The target was the AbiEi antitoxin C-terminal domain-containing protein from Microbacteriaceae.

Target sequence: MPRLLPTVLGPAFLPLAELCAACRDGDLIRLDDVFILVDEPDRADLRASALRTALPDVRAAEHLVAIGWTAAWIHGALDSAPWQHEMCVRADERASVRLAPRFVQRELRLRDYDEVLIAGLRVTTPRRTLHDLTRRSAHSPGFSSAEQRLARLVTGIVSPR

Starting minibinder sequence: SDIDKLLKVLSENWPKIKKEIKEFTGLEVEEFEIEVEAEGKTLLIDLDSKNGLADVVISLTIKDNKIQLVIKMLKFDENGVLLKAIAIVEDVN

Predicted starting complex, target first:
């Protein structure tokens, strides 16, 4: 069990002021009278939403795709967000986006079936993310915890390739 | 060059690699789309099965005047559930 707290929190768990402060820090998202943990592994939509608000508010940012460790985090394969978020722009889209230092832009060839849209953010599918991480650790003799957790998420989602 | 050495070792070990892939995945290498990439002292071979039921990643890396072969394989069922995974590690020179 990665966490003992429920996915949805209310004032019965923490004072309202503490819940609001956690929202301002990006740890929770408020929906009406309830608060939802951003780091909850089962809430890819919350993680994607939080990341999307950190991206520049320009049209060119619509070409960014979350990949690698960032995609793994969004899908719940990591408990905590990576130090730097990994993004790419598809080669055929030819967009130029200036990103803050917490972001790194990688080159990755992607097809339409390698992406899913989560809360308005383009993200590599769990299957493609698993493959990308396995490729990155090709020299390592084993599978990481993230790769194993991604493998569990690849149930009934595998697209034909 | 380092890349030439890695390619030679790949060629020498290819029959064994094909056997490992067949035994684990049930597929012949012709059933995969293959991409090869070289960077520094590593040769990486990425195999995606055309039927979508297996992923294979192979690396040959020069470490301490030896070459290490790593083969990682993932096998899926038709519903996309991961059935099994293996990593094989071998010093090949």
């Amino acid at each position: 069990m990665p966490r003992l707290l429920p996915t949805v929190l209310g004032p019965a768990f923490l004072p309202l002021a503490e819940l609001c402060a956690a929202c301002r820090d990006g740890d929770l998202i408020r929906l009406d009278d309830v608060f939802i943990l951003v780091d909850e592994p089962d809430r890819a939509d919350l993680r994607a939403s939080a990341l999307r608000t950190a991206l520049p508010d320009v049209r060119a940012a619509e070409h960014l795709v979350a990949i690698g460790w960032t995609a793994a985090w969004i899908h719940g394969a990591l408990d905590s967000a990576p130090w730097q978020h990994e993004m790419c722009v598809r080669a055929d889209e030819r967009a130029s986006v200036r990103l803050a230092p917490r972001f790194v832009q990688r080159e990755l060839r992607l097809r339409d079936y390698d992406e899913v849209l989560i809360a308005g953010l383009r993200v590599t599918t769990p299957r493609r993310t698993l493959h990308d991480l396995t490729r990155r650790s090709a020299h390592s003799p084993g599978f990481s915890s993230a790769e194993q957790r991604l493998a569990r998420l690849v149930t009934g989602i595998v697209s034909p390739r | 060059s380092d890349i030439d050495k890695l390619l030679k070792v790949l060629s020498e070990n290819w029959p064994k690699i094909k056997k490992e892939i067949k035994e684990f995945t049930g597929l012949e290498v012709e059933e995969f789309e293959i991409e090869v990439e070289a960077e520094g002292k590593t040769l990486l071979i990425d195999l995606d099965s055309k039927n979508g039921l297996a992923d294979v990643v192979i690396s040959l890396t020069i470490k301490d005047n030896k070459i290490q072969l790593v083969i990682k394989m993932l096998k899926f069922d038709e519903n996309g559930v991961l059935l099994k995974a293996i990593a094989i590690v071998e010093d090949v020179n």

All structures here were predicted, and every binding outcome was computed from them rather than measured.

## Variant 1: K72R/F76K

The paired substitutions K72R/F76K sent computed binding sharply down. In the parent, both residues sat on binder strand 4. K72 hydrogen-bonded to the target backbone at S137, S140 and G142, while F76 lay against target R127 and V154.

The variant could not be placed reliably on the target. Arginine's broad tip may have fitted poorly where lysine's compact one had been, and a lysine at 76 may have been repelled by target R127. The two effects could not be separated, and the starting design remained the parent.

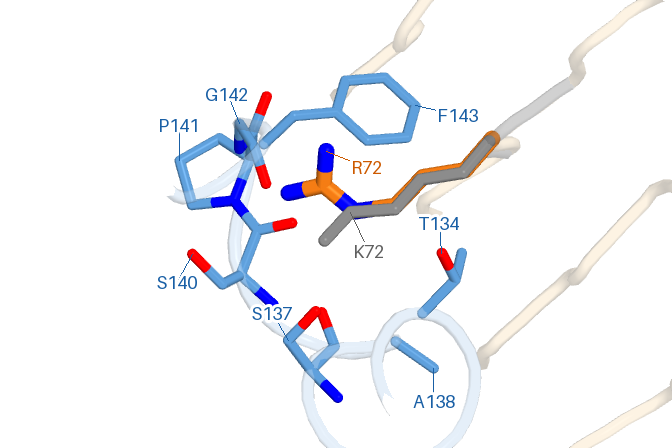
K72R overlaid on the parent's pose near target S137, S140 and G142, with the old side chain gray, the new one orange and target residues blue. In every panel, a dashed line is a polar contact in that particular model; some don't hold up in repeat predictions, and the text doesn't count them.

## Variant 2: A87K

A87K had a negative predicted effect and was dropped. The small alanine on binder strand 5 had only grazed the target loop at P141, G142 and F143. With lysine there, no dependable binding pose emerged. A long, charged side chain may have been hard to accommodate so close to this largely nonpolar stretch.

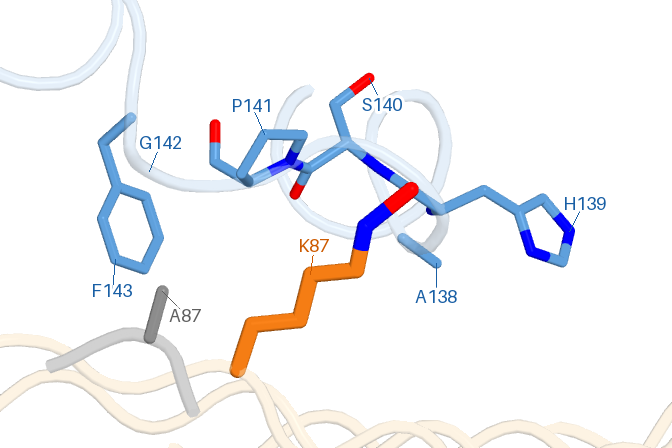
A87K beside target P141, G142 and F143.

## Variant 3: F76Y

With F76Y, computed binding went up by a large margin. Tyrosine rested against target R127 and V154 just as phenylalanine had, while binder D55 lost a hydrogen bond to target H131.

These contacts did not explain the gain. One possibility was that tyrosine kept the ring's packing while its hydroxyl better suited the polar surroundings of an arginine. The variant became the parent.

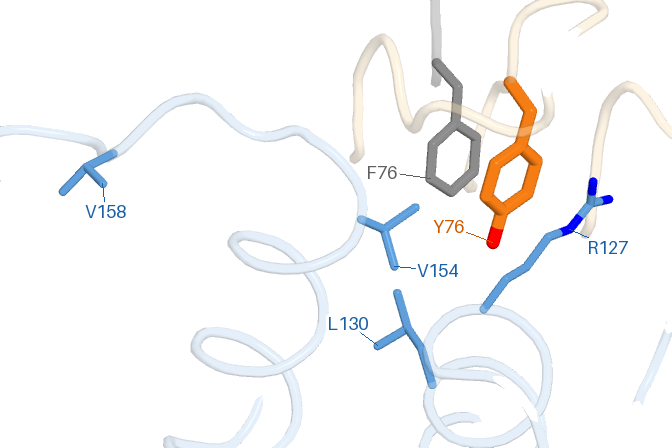
F76Y among target R127, L130, V154 and V158.

## Variant 4: V70L

Computed binding went down with V70L. Valine, on binder strand 4, had made only glancing contact with target A138, H139 and S140, whereas the longer leucine packed against H139, S140 and P141.

Neighboring contacts shifted as well. Binder A87 gained packing against target G142, but binder K72 lost it, and binder V89 lost its contact with target P141. The extra bulk may have disturbed how the loop sat against the binder, so that more local contact made a poorer overall fit. Valine was retained.

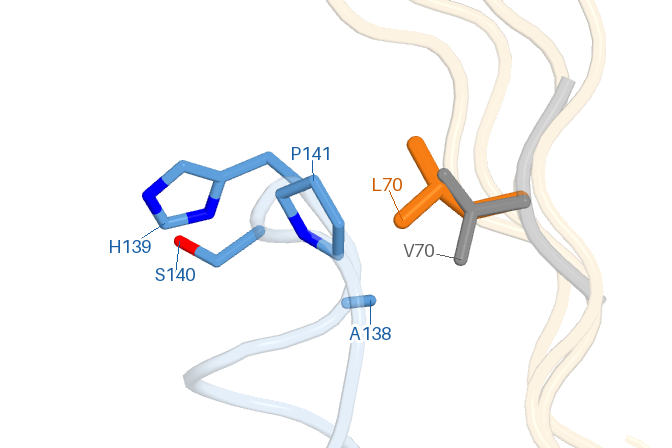
V70L next to target H139, S140 and P141.

## Variant 5: Y76Q

The predicted effect of Y76Q was strongly negative. It removed the ring that had lain against target R127 and V154, and the model no longer settled on a trustworthy complex. Glutamine can form hydrogen bonds but lacks a broad aromatic face, which suggested that polarity at this position was useful only together with the ring. The parent kept Y76.

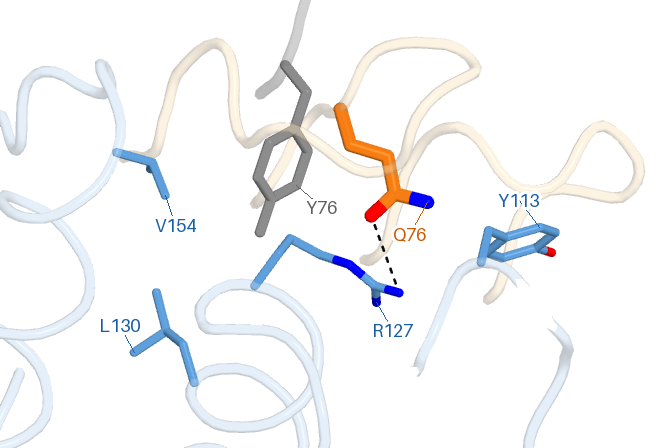
Y76Q with target Y113, R127, L130 and V154.

## Variant 6: K72Y/A87D

Combining K72Y/A87D drove computed binding far down, and neither substitution was kept. The variant's pose was uncertain, so only the parent's contacts offered clues. Tyrosine probably could not reproduce the hydrogen bonds from binder K72 to the target backbone, and aspartate put a charge where binder A87 had packed against target F143. Either change could have been responsible.

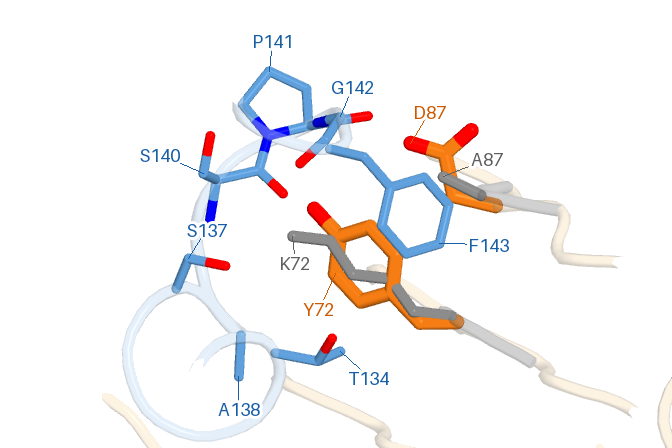
K72Y/A87D superimposed on the parent's pose, near target S137, S140, G142 and F143.

## Variant 7: D55W

D55W had a positive predicted effect. Aspartate, on binder strand 3, had formed a salt bridge with target R127 and touched H131. Tryptophan gave up that bridge and lay against H131 and T134 of the target helix.

Binder Y76 now hydrogen-bonded to target H131, and binder K72 gained packing against target A138. Meanwhile, binder D46 and D48 lost their hydrogen bonds to H131, and binder V57 lost contact with target T134. Covering the helix with a large ring apparently outweighed the lost polar interactions, which often contribute little when exposed to water. D55W was carried forward alongside F76Y.

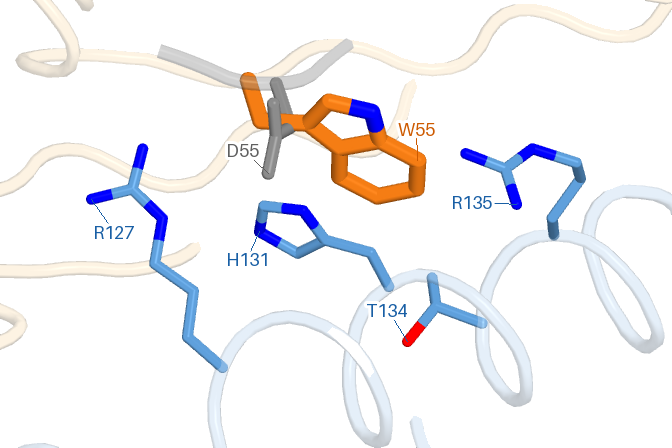
D55W against target R127, H131, T134 and R135.

## Variant 8: E33D/I86V

E33D/I86V left computed binding essentially unchanged. On binder strand 1, the shorter aspartate lost glutamate's salt bridge with target R111. On strand 5, valine brushed target F143 much as isoleucine had, and neighboring A87 gained packing against it. The salt bridge seemed dispensable, although offsetting effects could not be excluded. The pair was not adopted.

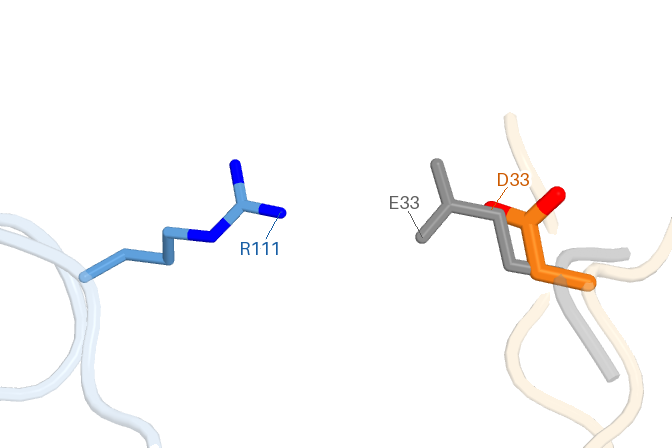
E33D and target R111.

## Variant 9: D46E/G80K

Computed binding went up with D46E/G80K. The longer glutamate on binder strand 2 preserved the salt bridge with target R135. Position 80, on strand 5, stayed at the fringe, skimming target V154 as glycine and T155 as lysine.

More changed elsewhere. Binder K72 gained a salt bridge with target E147, binder Q68 a hydrogen bond to the backbone of target H139, and binder V70 packing against target P141. Binder S59 lost its hydrogen bond to target A138, and binder V81 and L82 lost contact with target T155 and A151, respectively. A small shift in the binder's seating may have explained the gain, but neither substitution could be credited alone. Both entered the parent.

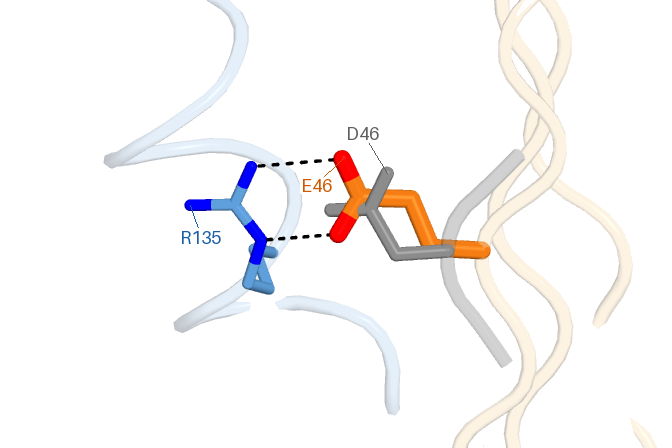
D46E facing target R135.

## Variant 10: L83H

The predicted effect of L83H was neutral. Leucine on binder strand 5 had touched target F143, Q148 and A151, while histidine kept only F143. That contact may have been the one that mattered, or the position may simply have been tolerant. Leucine stayed in place.

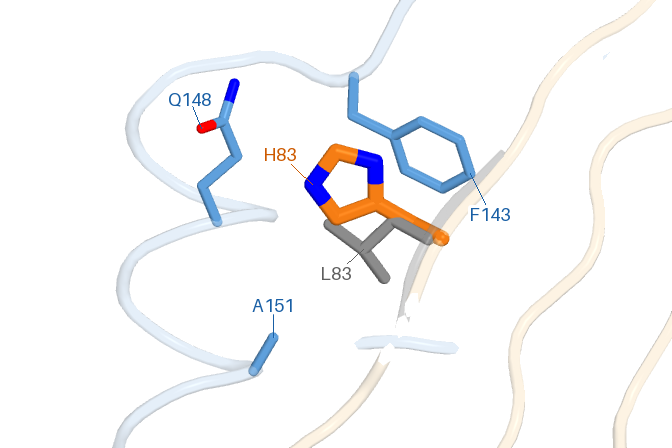
L83H near target F143, Q148 and A151.

## Variant 11: S59N

With S59N, computed binding held steady. Serine on binder strand 3 had rested against target A138, and asparagine reached H139 as well. The added contact may have been too modest to repay the cost of shielding a polar amide from water. The parent was unchanged.

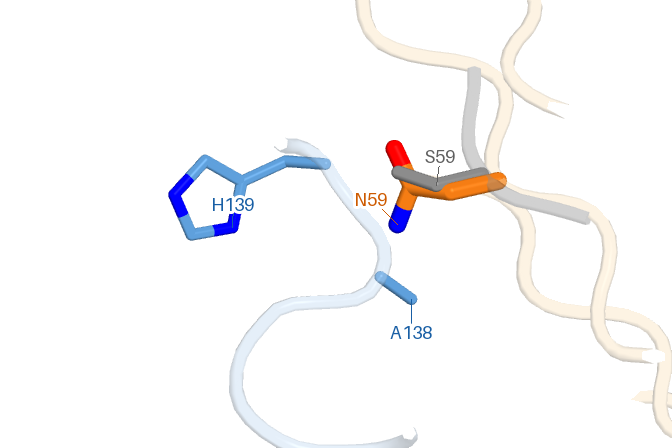
S59N alongside target A138 and H139.

## Variant 12: K72L/L83I

K72L/L83I had a large negative predicted effect and was discarded. No reliable bound arrangement was found. Leucine at binder position 72 could supply neither lysine's hydrogen bonds nor its salt bridge with target E147. Since position 83 had tolerated histidine, losing the lysine seemed the likelier cause, though a poor fit of the branched isoleucine remained possible.

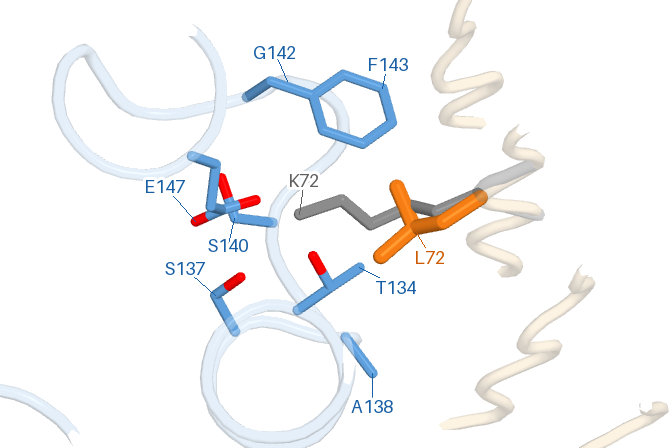
K72L placed on the parent's pose among target S137, S140, G142, F143 and E147.

## Variant 13: S59R/K72Y

Computed binding fell steeply for S59R/K72Y, so the parent stood. The modelled complex was too uncertain for new contacts to be read. Arginine brought bulk and charge to a binder position beside target A138, while tyrosine removed the charged amino group that had engaged the target backbone and E147. The result again pointed to K72, without isolating it.

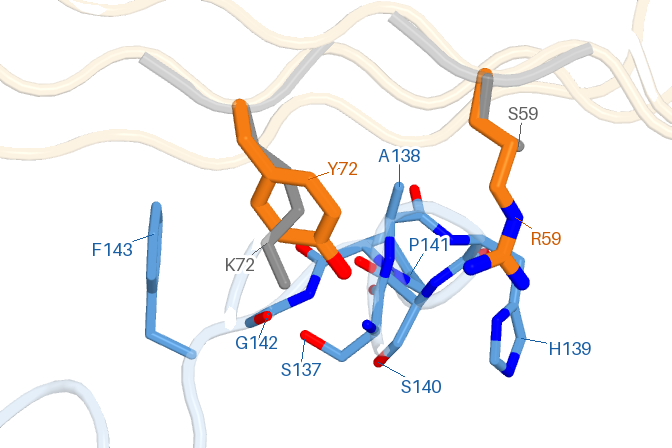
S59R/K72Y overlaid on the parent's pose beside target residues S137 through F143.

## Variant 14: L44W

L44W made no appreciable difference to computed binding. Leucine on binder strand 2 had packed against target R135, but tryptophan only skimmed R135 and A138. Binder S59 regained its hydrogen bond to the backbone of target A138. Unlike at position 55, the large ring apparently found little surface to cover, and it was not kept.

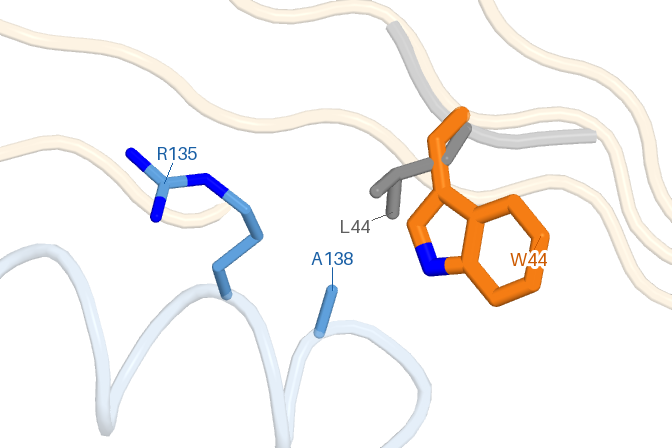
L44W by target R135 and A138.

## Variant 15: N79L

For N79L, the predicted effect was strongly negative. The asparagine sat in a binder loop, in only faint contact with target T155 and G156, yet the variant had no credible pose. Such slight contacts did not account for the loss. Asparagine can adopt turn conformations that leucine disfavors, so the substitution may have distorted the binder itself near Y76. N79 was retained.

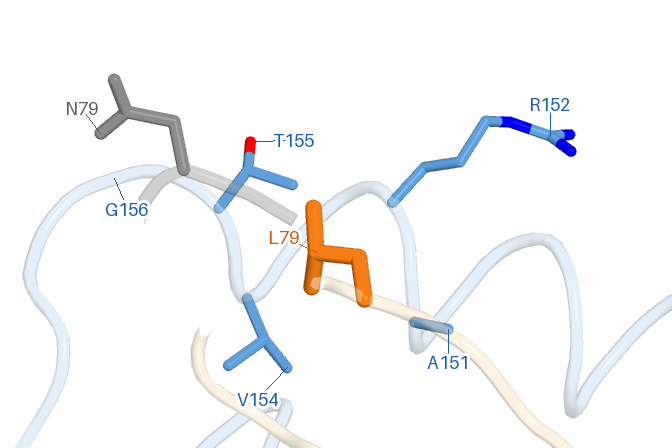
N79L near target V154, T155 and G156.

## Variant 16: S59L

Computed binding stayed about level with S59L. Like asparagine before it, leucine touched both target A138 and H139. Binder D48 gained a salt bridge with target R161 and binder L53 packed against target V158, while binder Q68 and V70 lost contacts with target H139. The gains and losses may have cancelled, and serine was kept.

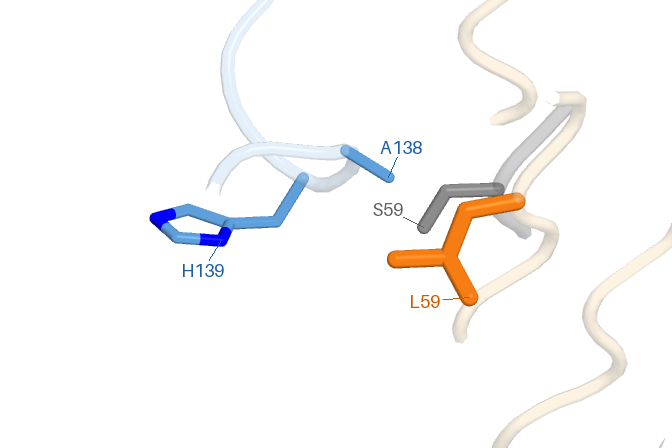
S59L next to target A138 and H139.

## The resulting design

The best design was variant 9, which carried D46E/D55W/F76Y/G80K and had far stronger predicted binding than the start.

Final sequence: SDIDKLLKVLSENWPKIKKEIKEFTGLEVEEFEIEVEAEGKTLLIELDSKNGLAWVVISLTIKDNKIQLVIKMLKYDENKVLLKAIAIVEDVN

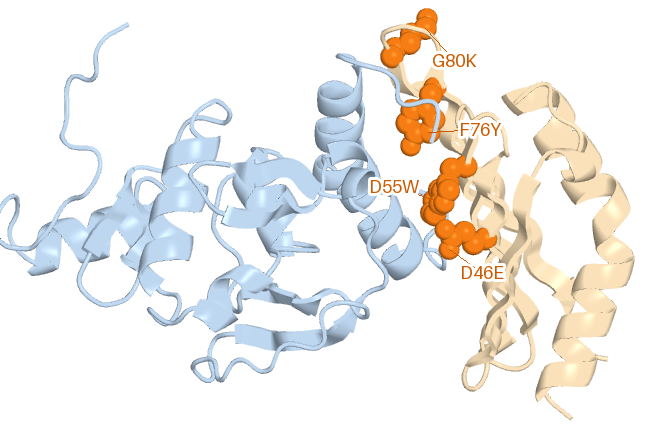
The whole final complex, with the target pale blue, the binder pale orange and the side chains that differ from the start as orange spheres.

## What the predictions favored

The predictions favored aromatic side chains against the target's helices: tryptophan at binder position 55 over target H131, T134 and R135, and tyrosine at 76 against target R127 and V154, with a hydrogen bond to H131. They also appeared to favor lysine at 72, which engaged the target backbone at S137, S140 and G142 and paired with E147. Every variant replacing that lysine fared far worse, although each carried a second substitution.

Around these positions, the best model had an acidic residue at binder position 46 paired with target R135, and nonpolar binder residues at 70, 74, 81, 83 and 85 covering target L130, P141, F143, A151 and V154. Binder positions 33, 44, 59, 83 and 86 tolerated the substitutions tried without benefiting.

The changes to avoid in the binder, according to the predictions, were losing the ring at 76, replacing K72, adding a charge at 87, and placing leucine at 70 or in the loop at 79.